# Substitutions in a minibinder against HypB

The target is the hydrogenase accessory protein HypB from Desulfurellales.

Target sequence: MKRIVVEKKILEKNDDIANSIRNLLDKNHIFSLNVMSSPGAGKTTLIERIVEALKPEYKIAAIDGDLDTQRDAQRIAALGIEAVQINTSGTCHLDSSMVQKALNDISLDLDLLIIENVGNLVCPASFYLGTHKNAVLISTPEGDDKVKKYPTMFNIADVVLINKMDIAQFVNFNVEKVENEIKELNPNAIIFKISAIKNEGLSEFINWIKKNIELLKHQ

Starting minibinder: MRPPNYELYKFFLKEYKEKLKEKFPNIDPSNEDNFSEDEEITKFQYEFFAKQRPKRLELMKKWEEEKQ

Predicted complex (target, then binder):
């Protein structure tokens, strides 16, 4: 009982801050994408491909919640955008307070905010950050058991990206099974099959991002 | 404007947590990282959210109608 009460208060405070973040983003017409994945799924490479495709047309910033050094933020910043790293101090997720602090260091003259969440398919599902859409990245070498193992993550996904499709046949990844499992939990999820390192299969996902940016710009 | 899937998740979250505790009375809900290692828990989670599919579709339809 004590833990249930404490957890409820923590999540209510997180949601209050997340709602403030959402209001700030909406007021400034900034579309925001929360990118979550298993470790090693290719999250940073995916974000690099998004920035490369959209930076010529849109102002982009990134917030990075990686547990490691500033390496991922440095990779993204080398593409010529603002990138801020959050030190999660060993936690398996970002929360809205961390994102709010990071936003204080970023210009709000933006079209797109990308959040690189911690590489975990469990913890991040519980913490609303105020972002507009959730993208969940998995990869074929990690196996085709992730939807049934982590159903809460796929329940909140607006987009699921299946990465490393170029090697799917070498690792016995059953794509149709995964697609069916996602749709059983979450019929509204949009599924993209990609190879981020080969820059393949990304055009529909990039167009989806553009559509969302333009919707917010014209409010 | 919140994404519809997040709002749908929040709608079911209270019932989910209540039924999770009912099915697994000794569970520590703050220890969600370890749920993925227990096939009985992950099966329950999958079945719970899959069972919500018809209500999920109904709420999405209603939400779209109210936006118009």
């Amino acid at each position: 009982m004590k833990r249930i009460v404490v957890e409820k208060k923590i999540l209510e405070k997180n949601d209050d801050i997340a709602n403030s973040i959402r209001n700030l983003l909406d007021k400034n017409h900034i579309f925001s994408l929360n990118v979550m994945s298993s470790p090693g799924a290719g999250k940073t490479t995916l974000i690099e491909r998004i920035v490369e495709a959209l930076k010529p047309e849109y102002k982009i910033a990134a917030i990075d919640g990686d547990l490691d050094t500033q390496r991922d933020a440095q990779r993204i910043a080398a593409l010529g955008i603002e990138a801020v790293q959050i030190n999660t101090s060993g936690t398996c997720h970002l929360d809205s307070s961390m994102v709010q602090k990071a936003l204080n260091d970023i210009s709000l003259d933006l079209d797109l905010l990308i959040i690189e969440n911690v590489g975990n398919l469990v913890c991040p599902a519980s913490f609303y950050l105020g972002t507009h859409k959730n993208a969940v990245l998995i990869s074929t070498p990690e196996g085709d058991d992730k939807v049934k193992k982590y159903p809460t993550m796929f329940n909140i996904a607006d987009v699921v990206l299946i990465n490393k499709m170029d090697i799917a046949q070498f690792v016995n990844f059953n794509v149709e099974k995964v697609e069916n499992e996602i749709k059983e939990l979450n019929p509204n999820a949009i599924i993209f099959k990609i190879s981020a390192i080969k820059n393949e299969g990304l055009s529909e996902f990039i167009n989806w991002i553009k559509k969302n940016i333009e919707l917010l710009k014209h409010q | 404007m919140r994404p519809p899937n997040y709002e749908l998740y929040k709608f079911f979250l209270k019932e989910y947590k209540e039924k999770l505790k009912e099915k697994f009375p000794n569970i520590d809900p703050s220890n969600e990282d370890n749920f993925s290692e227990d096939e009985e828990i992950t099966k329950f989670q999958y079945e719970f959210f899959a069972k919500q599919r018809p209500k999920r579709l109904e709420l999405m339809k209603k939400w779209e109608e109210e936006k118009q």

None of these binders has been made or tested, so all structures and binding effects are predictions.

## Y16R/F49L/R56F

Binder Y16, in helix 1, grazes target T152. In helix 3, F49 rests on target T152 and N155, while R56 hydrogen-bonds to target N155 and N186 and lies against P187.

The combination is predicted to be harmful. R16 forms a hydrogen bond to target T152 and L49 meets P151 and N155, but F56 finds no lasting partner. A phenyl ring cannot replace arginine's hydrogen bonds, which may explain the loss.

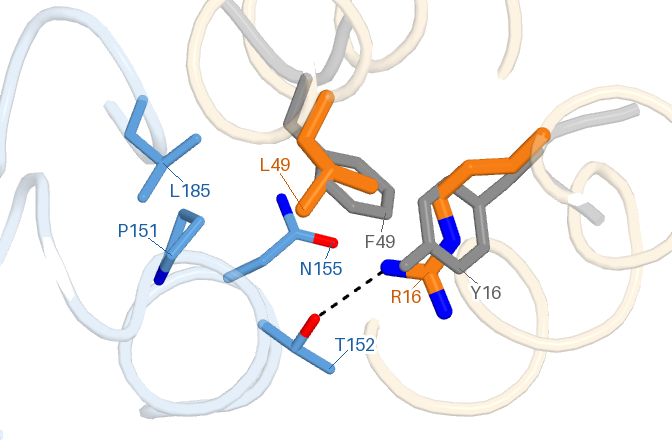
F49L and Y16R near target P151, T152 and N155, with old side chains gray, new ones orange and target residues blue. Each close-up shows one of several predicted models, with close polar atoms joined by dashes; the description keeps to bonds found in a majority of the models.

## Y16F/D33N/R56F

Binder Y16 skims target T152, and D33 in helix 2 skims C92, V122 and C123. Binder R56 donates hydrogen bonds to target N155 and N186.

The predicted effect is strongly negative, and no reliable binding mode emerges. R56F is shared with the previous candidate, suggesting that these asparagines need a polar partner, although it is never tried alone.

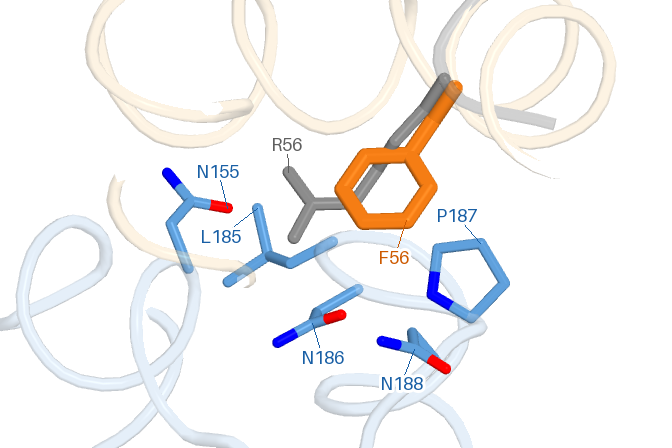
R56F with target N155, N186 and P187.

## M1R/R2Y/Y46I

At the binder's N-terminus, the M1 backbone hydrogen-bonds to target R22, and R2 leans on the same residue. Y46, in helix 3, lies among target K148, P151, E181, E184 and L185, hydrogen-bonding to E184.

This candidate is predicted to be very harmful and cannot be placed with confidence. Isoleucine lacks tyrosine's reach and hydroxyl, a plausible cause, but the terminal substitutions could contribute.

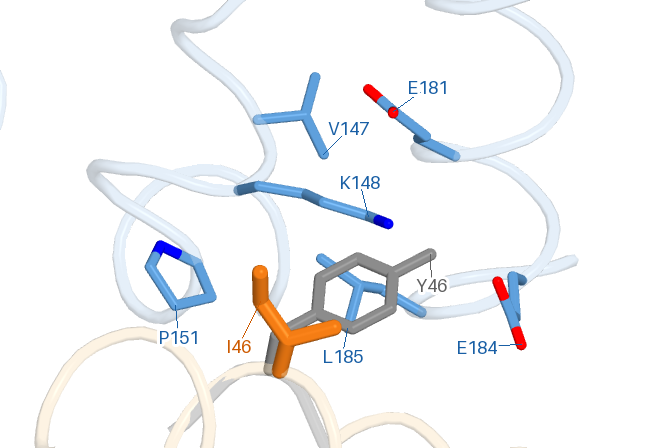
Y46I among target K148, P151, E181, E184 and L185.

## Y6Q/Y16E/D33E

Binder Y6, in helix 1, sits against target Y128. Binder Y16 and D33 make only glancing contacts, with target T152 and around V122 respectively.

These substitutions are predicted to be helpful, and the candidate becomes the best design so far. Q6 retains target Y128, adds I156 and hydrogen-bonds to N134. Binder N5 gains hydrogen bonds to target D158 and N186, although S30 loses its bond to target R3. With E16 disengaged and E33 only brushing target V122, glutamine's flexible amide is the likeliest source of the gain.

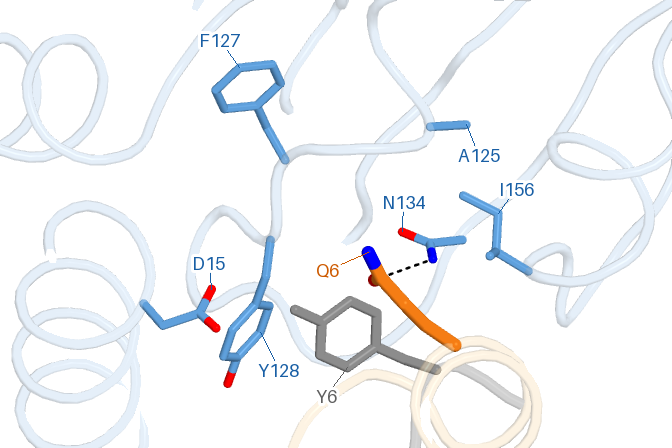
Y6Q beside target Y128, N134 and I156.

## R2V/P29R

Both positions lie in binder loops. In the best design so far, R2 lightly contacts target R22, and P29 does the same with target E7.

Here the predicted effect is negative. V2 settles against target H132 and K133, and R29 against E7, but the binder shifts. Its N5 loses contact with target I156 and hydrogen bonds to A157 and D158, which probably outweighs the additions.

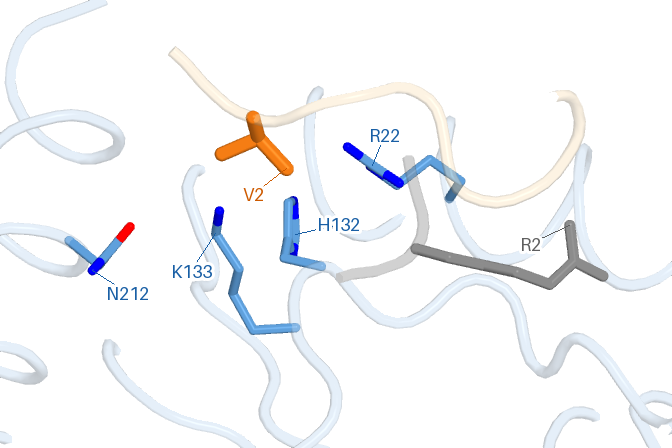
R2V with target R22, H132 and K133.

## Q6F/P29G/Y46Q

Binder Q6 contacts target Y128 and I156 and hydrogen-bonds to N134, while P29 grazes target E7. Binder Y46 spans target V147, K148, P151 and L185 and hydrogen-bonds to E184 and the E181 backbone.

The set is predicted to be severely harmful, leaving no dependable complex. Phenylalanine cannot supply the hydrogen bond at position 6, glutamine offers no ring at 46, and glycine may loosen the loop. Any of these could matter.

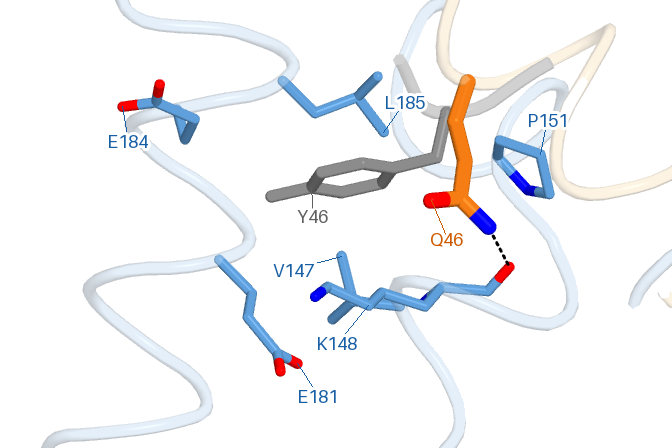
Y46Q among target V147, K148, P151, E181, E184 and L185.

## S36D/Y46D

Binder S36, in helix 2, rests on target Y150, and Y46 occupies the site between target P151, E181, E184 and L185.

A large negative effect is predicted, again without a trustworthy pose. Aspartate would bring a short, negative side chain close to target E181 and E184. Isoleucine, glutamine and aspartate at 46 all accompany large losses, pointing to a need for the aromatic ring, though other substitutions are always present.

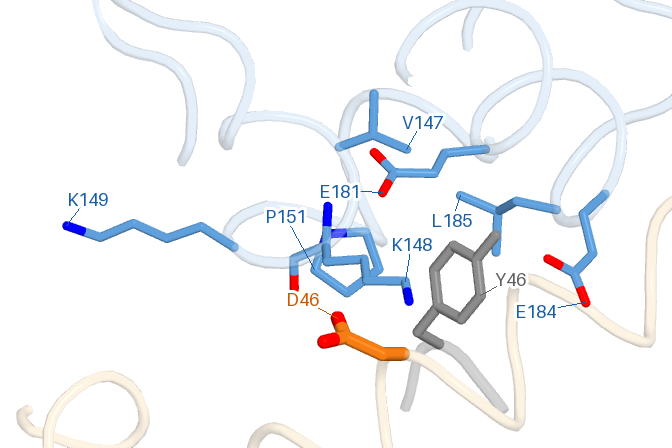
Y46D with target P151, E181, E184 and L185.

## P4I/K10F

In binder helix 1, P4 skims target H132, K133 and D158, and K10 forms a salt bridge with target D15.

The pair is predicted to be helpful and is carried forward as the best design so far. F10 lies against target S126, I4 brushes D158 and N188, and the binder's M1 backbone gains a hydrogen bond to target Y128. In this design binder R2 pairs with target D15, which may make the lysine dispensable. Either substitution could be responsible.

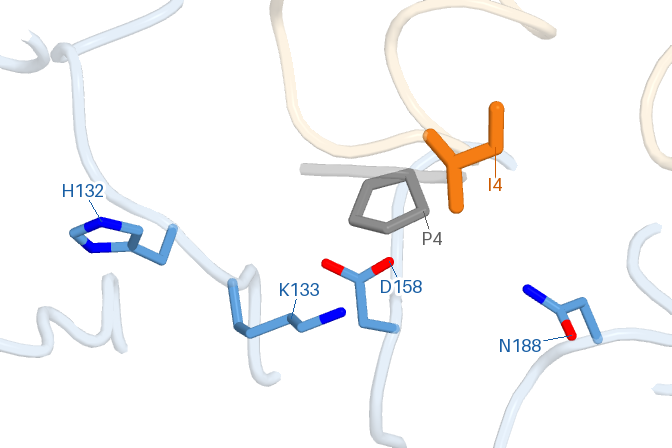
P4I near target H132, K133, D158 and N188.

## R2Y/R53E

Binder R2 pairs with target D15 and leans on Y128. R53, in helix 3, hydrogen-bonds to the target K183 backbone and lies along E184 and P187.

The predicted effect is strongly negative, and the binder's placement becomes uncertain. Tyrosine cannot form the salt bridge, while glutamate cannot donate to a backbone carbonyl and would face target E184. Both arginines appear suited to their acidic surroundings.

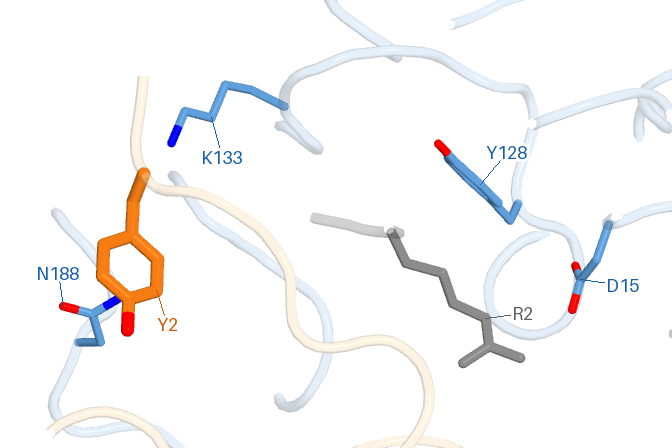
R2Y with target D15 and Y128.

## E32P/Q45M/Q52R

Binder E32 in helix 2 and Q52 in helix 3 have no persistent target partners, and Q45 only grazes target P151.

Together the substitutions are predicted to be very harmful, with no credible binding mode. The original contacts do not explain this.

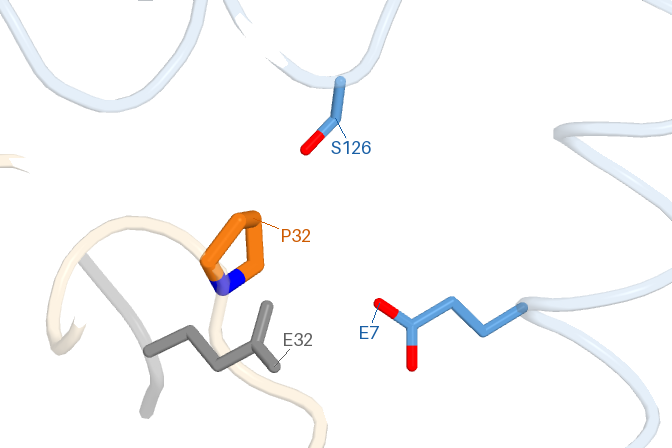
E32P with target E7 and S126.

## F11Y/M60A/K67R

Binder F11 in helix 1 and K67 at the end of helix 3 make no regular target contact. M60, also in helix 3, rests on target N188.

The predicted effect is positive, making this the best design so far. Y11 and R67 stay off the target, and A60 just reaches target N188. Binder M1 gains a backbone hydrogen bond to target N19 and Q6 contacts Y128, while Y46 loses its packing against P151 and E184. These mixed changes give no clear reason for the gain.

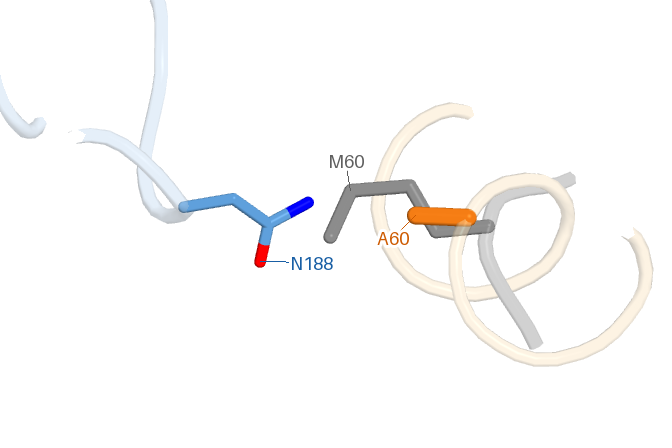
M60A next to target N188.

## N5T/S36Y/F49T

Binder N5, early in helix 1, nestles against target I156 and A157 and hydrogen-bonds to D158, N186 and the A157 backbone. Binder S36 contacts target K149 and Y150, and F49 covers N155.

This candidate is predicted to be highly harmful. T5 keeps target D158 and bonds to the I156 backbone, but loses A157 and N186. Y36 adds target V122, and T49 trades N155 for L185. Binder R56 also loses hydrogen bonds to target N186 and the N155 backbone. The smaller threonines probably unsettle this shared polar network.

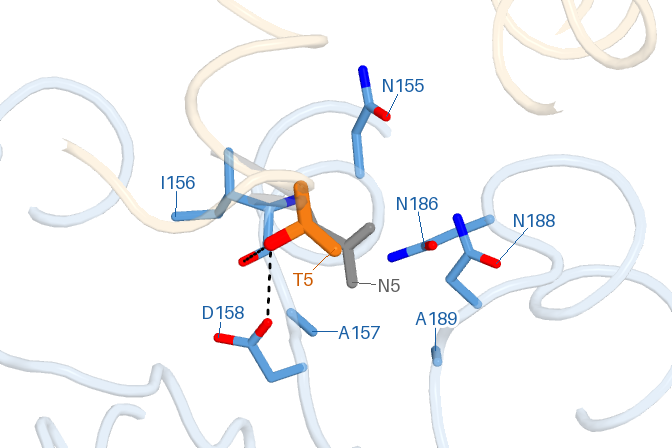
N5T with target I156, A157, D158 and N186.

## P3S/F10K/L57A

Binder P3, in the N-terminal loop, fits against target Y128 and H132. Binder F10 contacts target S126, and L57 in helix 3 contacts P187.

The predicted effect is markedly negative. S3 hydrogen-bonds to target D158 instead of meeting the aromatic rings, and neither K10 nor A57 holds a contact. Binder M1 loses its backbone bonds to target N19 and Y128, and N5 its bond to N186. Lost nonpolar packing and a looser terminus are likely causes.

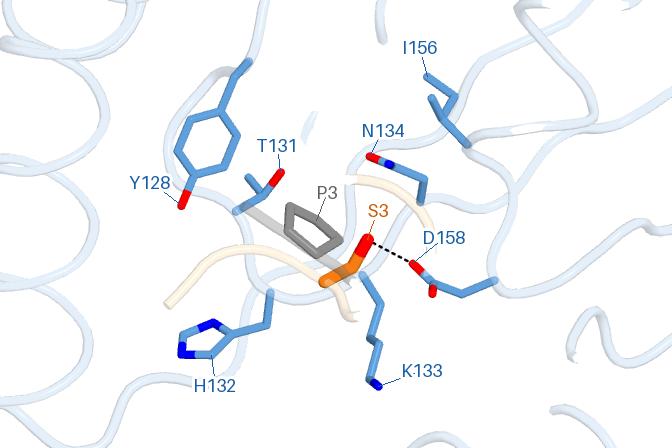
P3S near target Y128, H132 and D158.

## E32P/F35M/W63L

Binder E32 and F35 in helix 2 and W63 in helix 3 all lack stable target contacts.

The substitutions are predicted to be harmless but bring no advantage, so they are not kept. P32 meets target V122, while M35 and L63 remain unengaged. Salt bridges appear from binder K17 to target E7 and from binder D28 to target R3, and S36 loses target K149. Extra peripheral contacts apparently need not improve predicted binding.

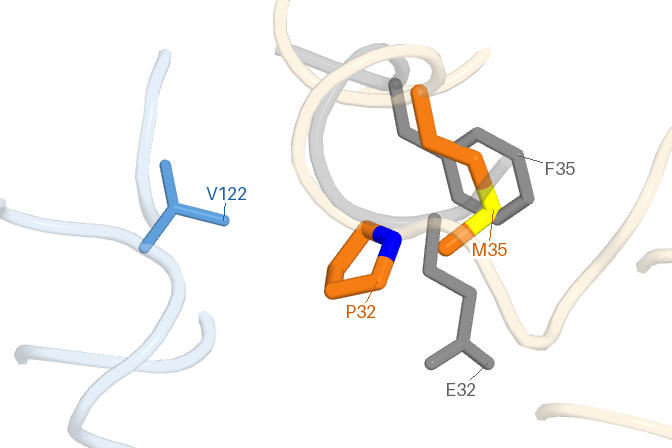
E32P and F35M with target V122.

## E32P/Q52R

Neither binder E32 nor Q52 has a consistent partner on the target.

The pair is predicted to be very harmful, and no convincing pose is found. Since E32P is tolerated in the previous candidate, suspicion falls on Q52R, present in both large losses involving this proline. The contacts offer no mechanism.

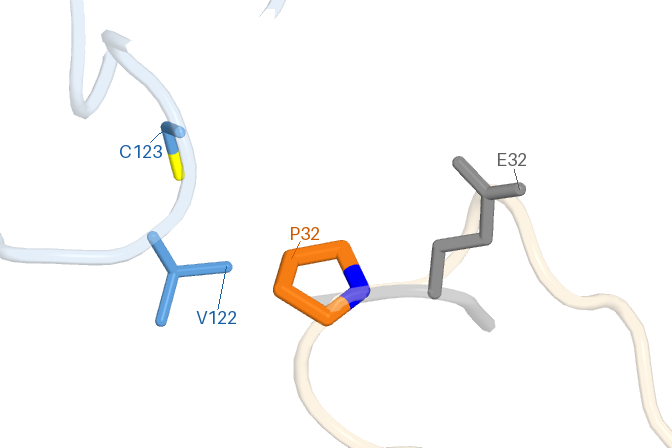
E32P with target V122 and C123.

## P29Q/N31D

Binder P29 and N31 sit in the loop before helix 2, without sustained target contacts.

A strongly negative effect is predicted. Neither new residue engages the target, yet the binder moves: Q6 loses target Y128 and its hydrogen bond to the A125 backbone, and S36 loses K149. The loop may help position the helices.

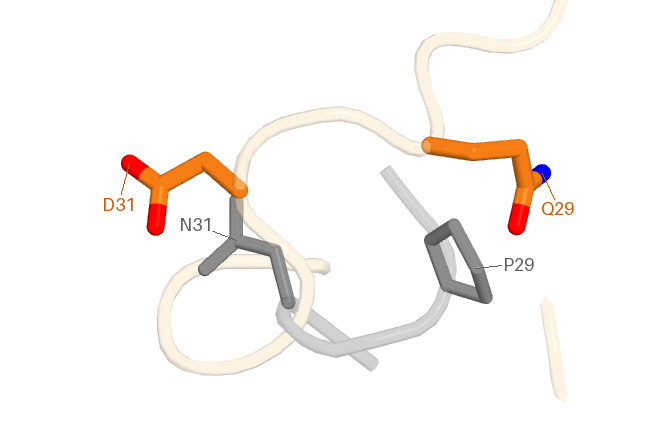
P29Q and N31D, with no target residue close enough to draw.

## P29Q/E32P/E65K

Binder P29 in the loop, E32 in helix 2 and E65 late in helix 3 make no lasting contact with the target.

The predicted effect is neutral, and the best design so far stands. Q29 and K65 remain free, and P32 grazes target V122. Binder Q45 and Y46 pick up target P151 and E184 respectively, while N5 loses its bond to N186. Tolerance of P29Q here implicates N31D, or the pairing, in the preceding loss.

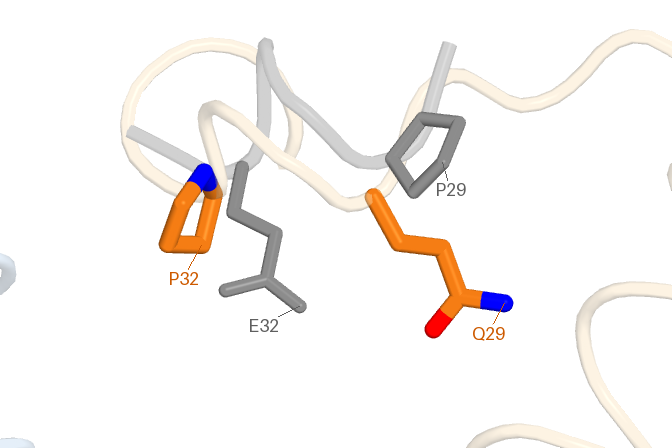
E32P and P29Q, with no target residue near enough to show.

## The final design and what HypB favors

The overall best design combines Y6Q/Y16E/D33E, P4I/K10F and F11Y/M60A/K67R. It is predicted to bind far better than the start, with a confidently modelled interface.

Final sequence: MRPINQELYFYFLKEEKEKLKEKFPNIDPSNEENFSEDEEITKFQYEFFAKQRPKRLELAKKWEEERQ

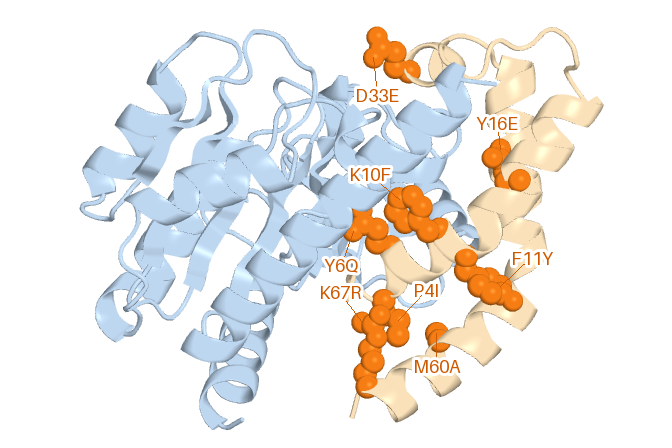
The final complex, with the target pale blue, the binder pale orange and side chains that differ from the start as orange spheres.

The predictions favor an interface carried mainly by the binder's N-terminus and helices 1 and 3, though grouped substitutions leave each preference an inference. At the terminus, they favor R2 opposite target D15, P3 against Y128 and H132, and an M1 backbone placed to bond with N19, R22 and Y128. Helix 1 is best served by amide side chains at 5, for target A157, D158 and N186, and at 6, for A125 and N134. The rings of binder Y9 and F10 cover target T152, N155 and I156, and S126, respectively.

In helix 3, the predictions favor tyrosine at 46 against target K148, E181 and L185, phenylalanine at 49 over N155, and leucine at 57 on P187. Arginines at 53 and 56 donate hydrogen bonds to the target's K183 backbone and to N155 and N186, respectively.

They disfavor removing the ring at binder position 46, putting acidic residues beside target E181 and E184, and replacing binder R2, R53 or R56 with uncharged or acidic side chains. Binder Q52R and N31D also look risky, even though neither original residue holds the target.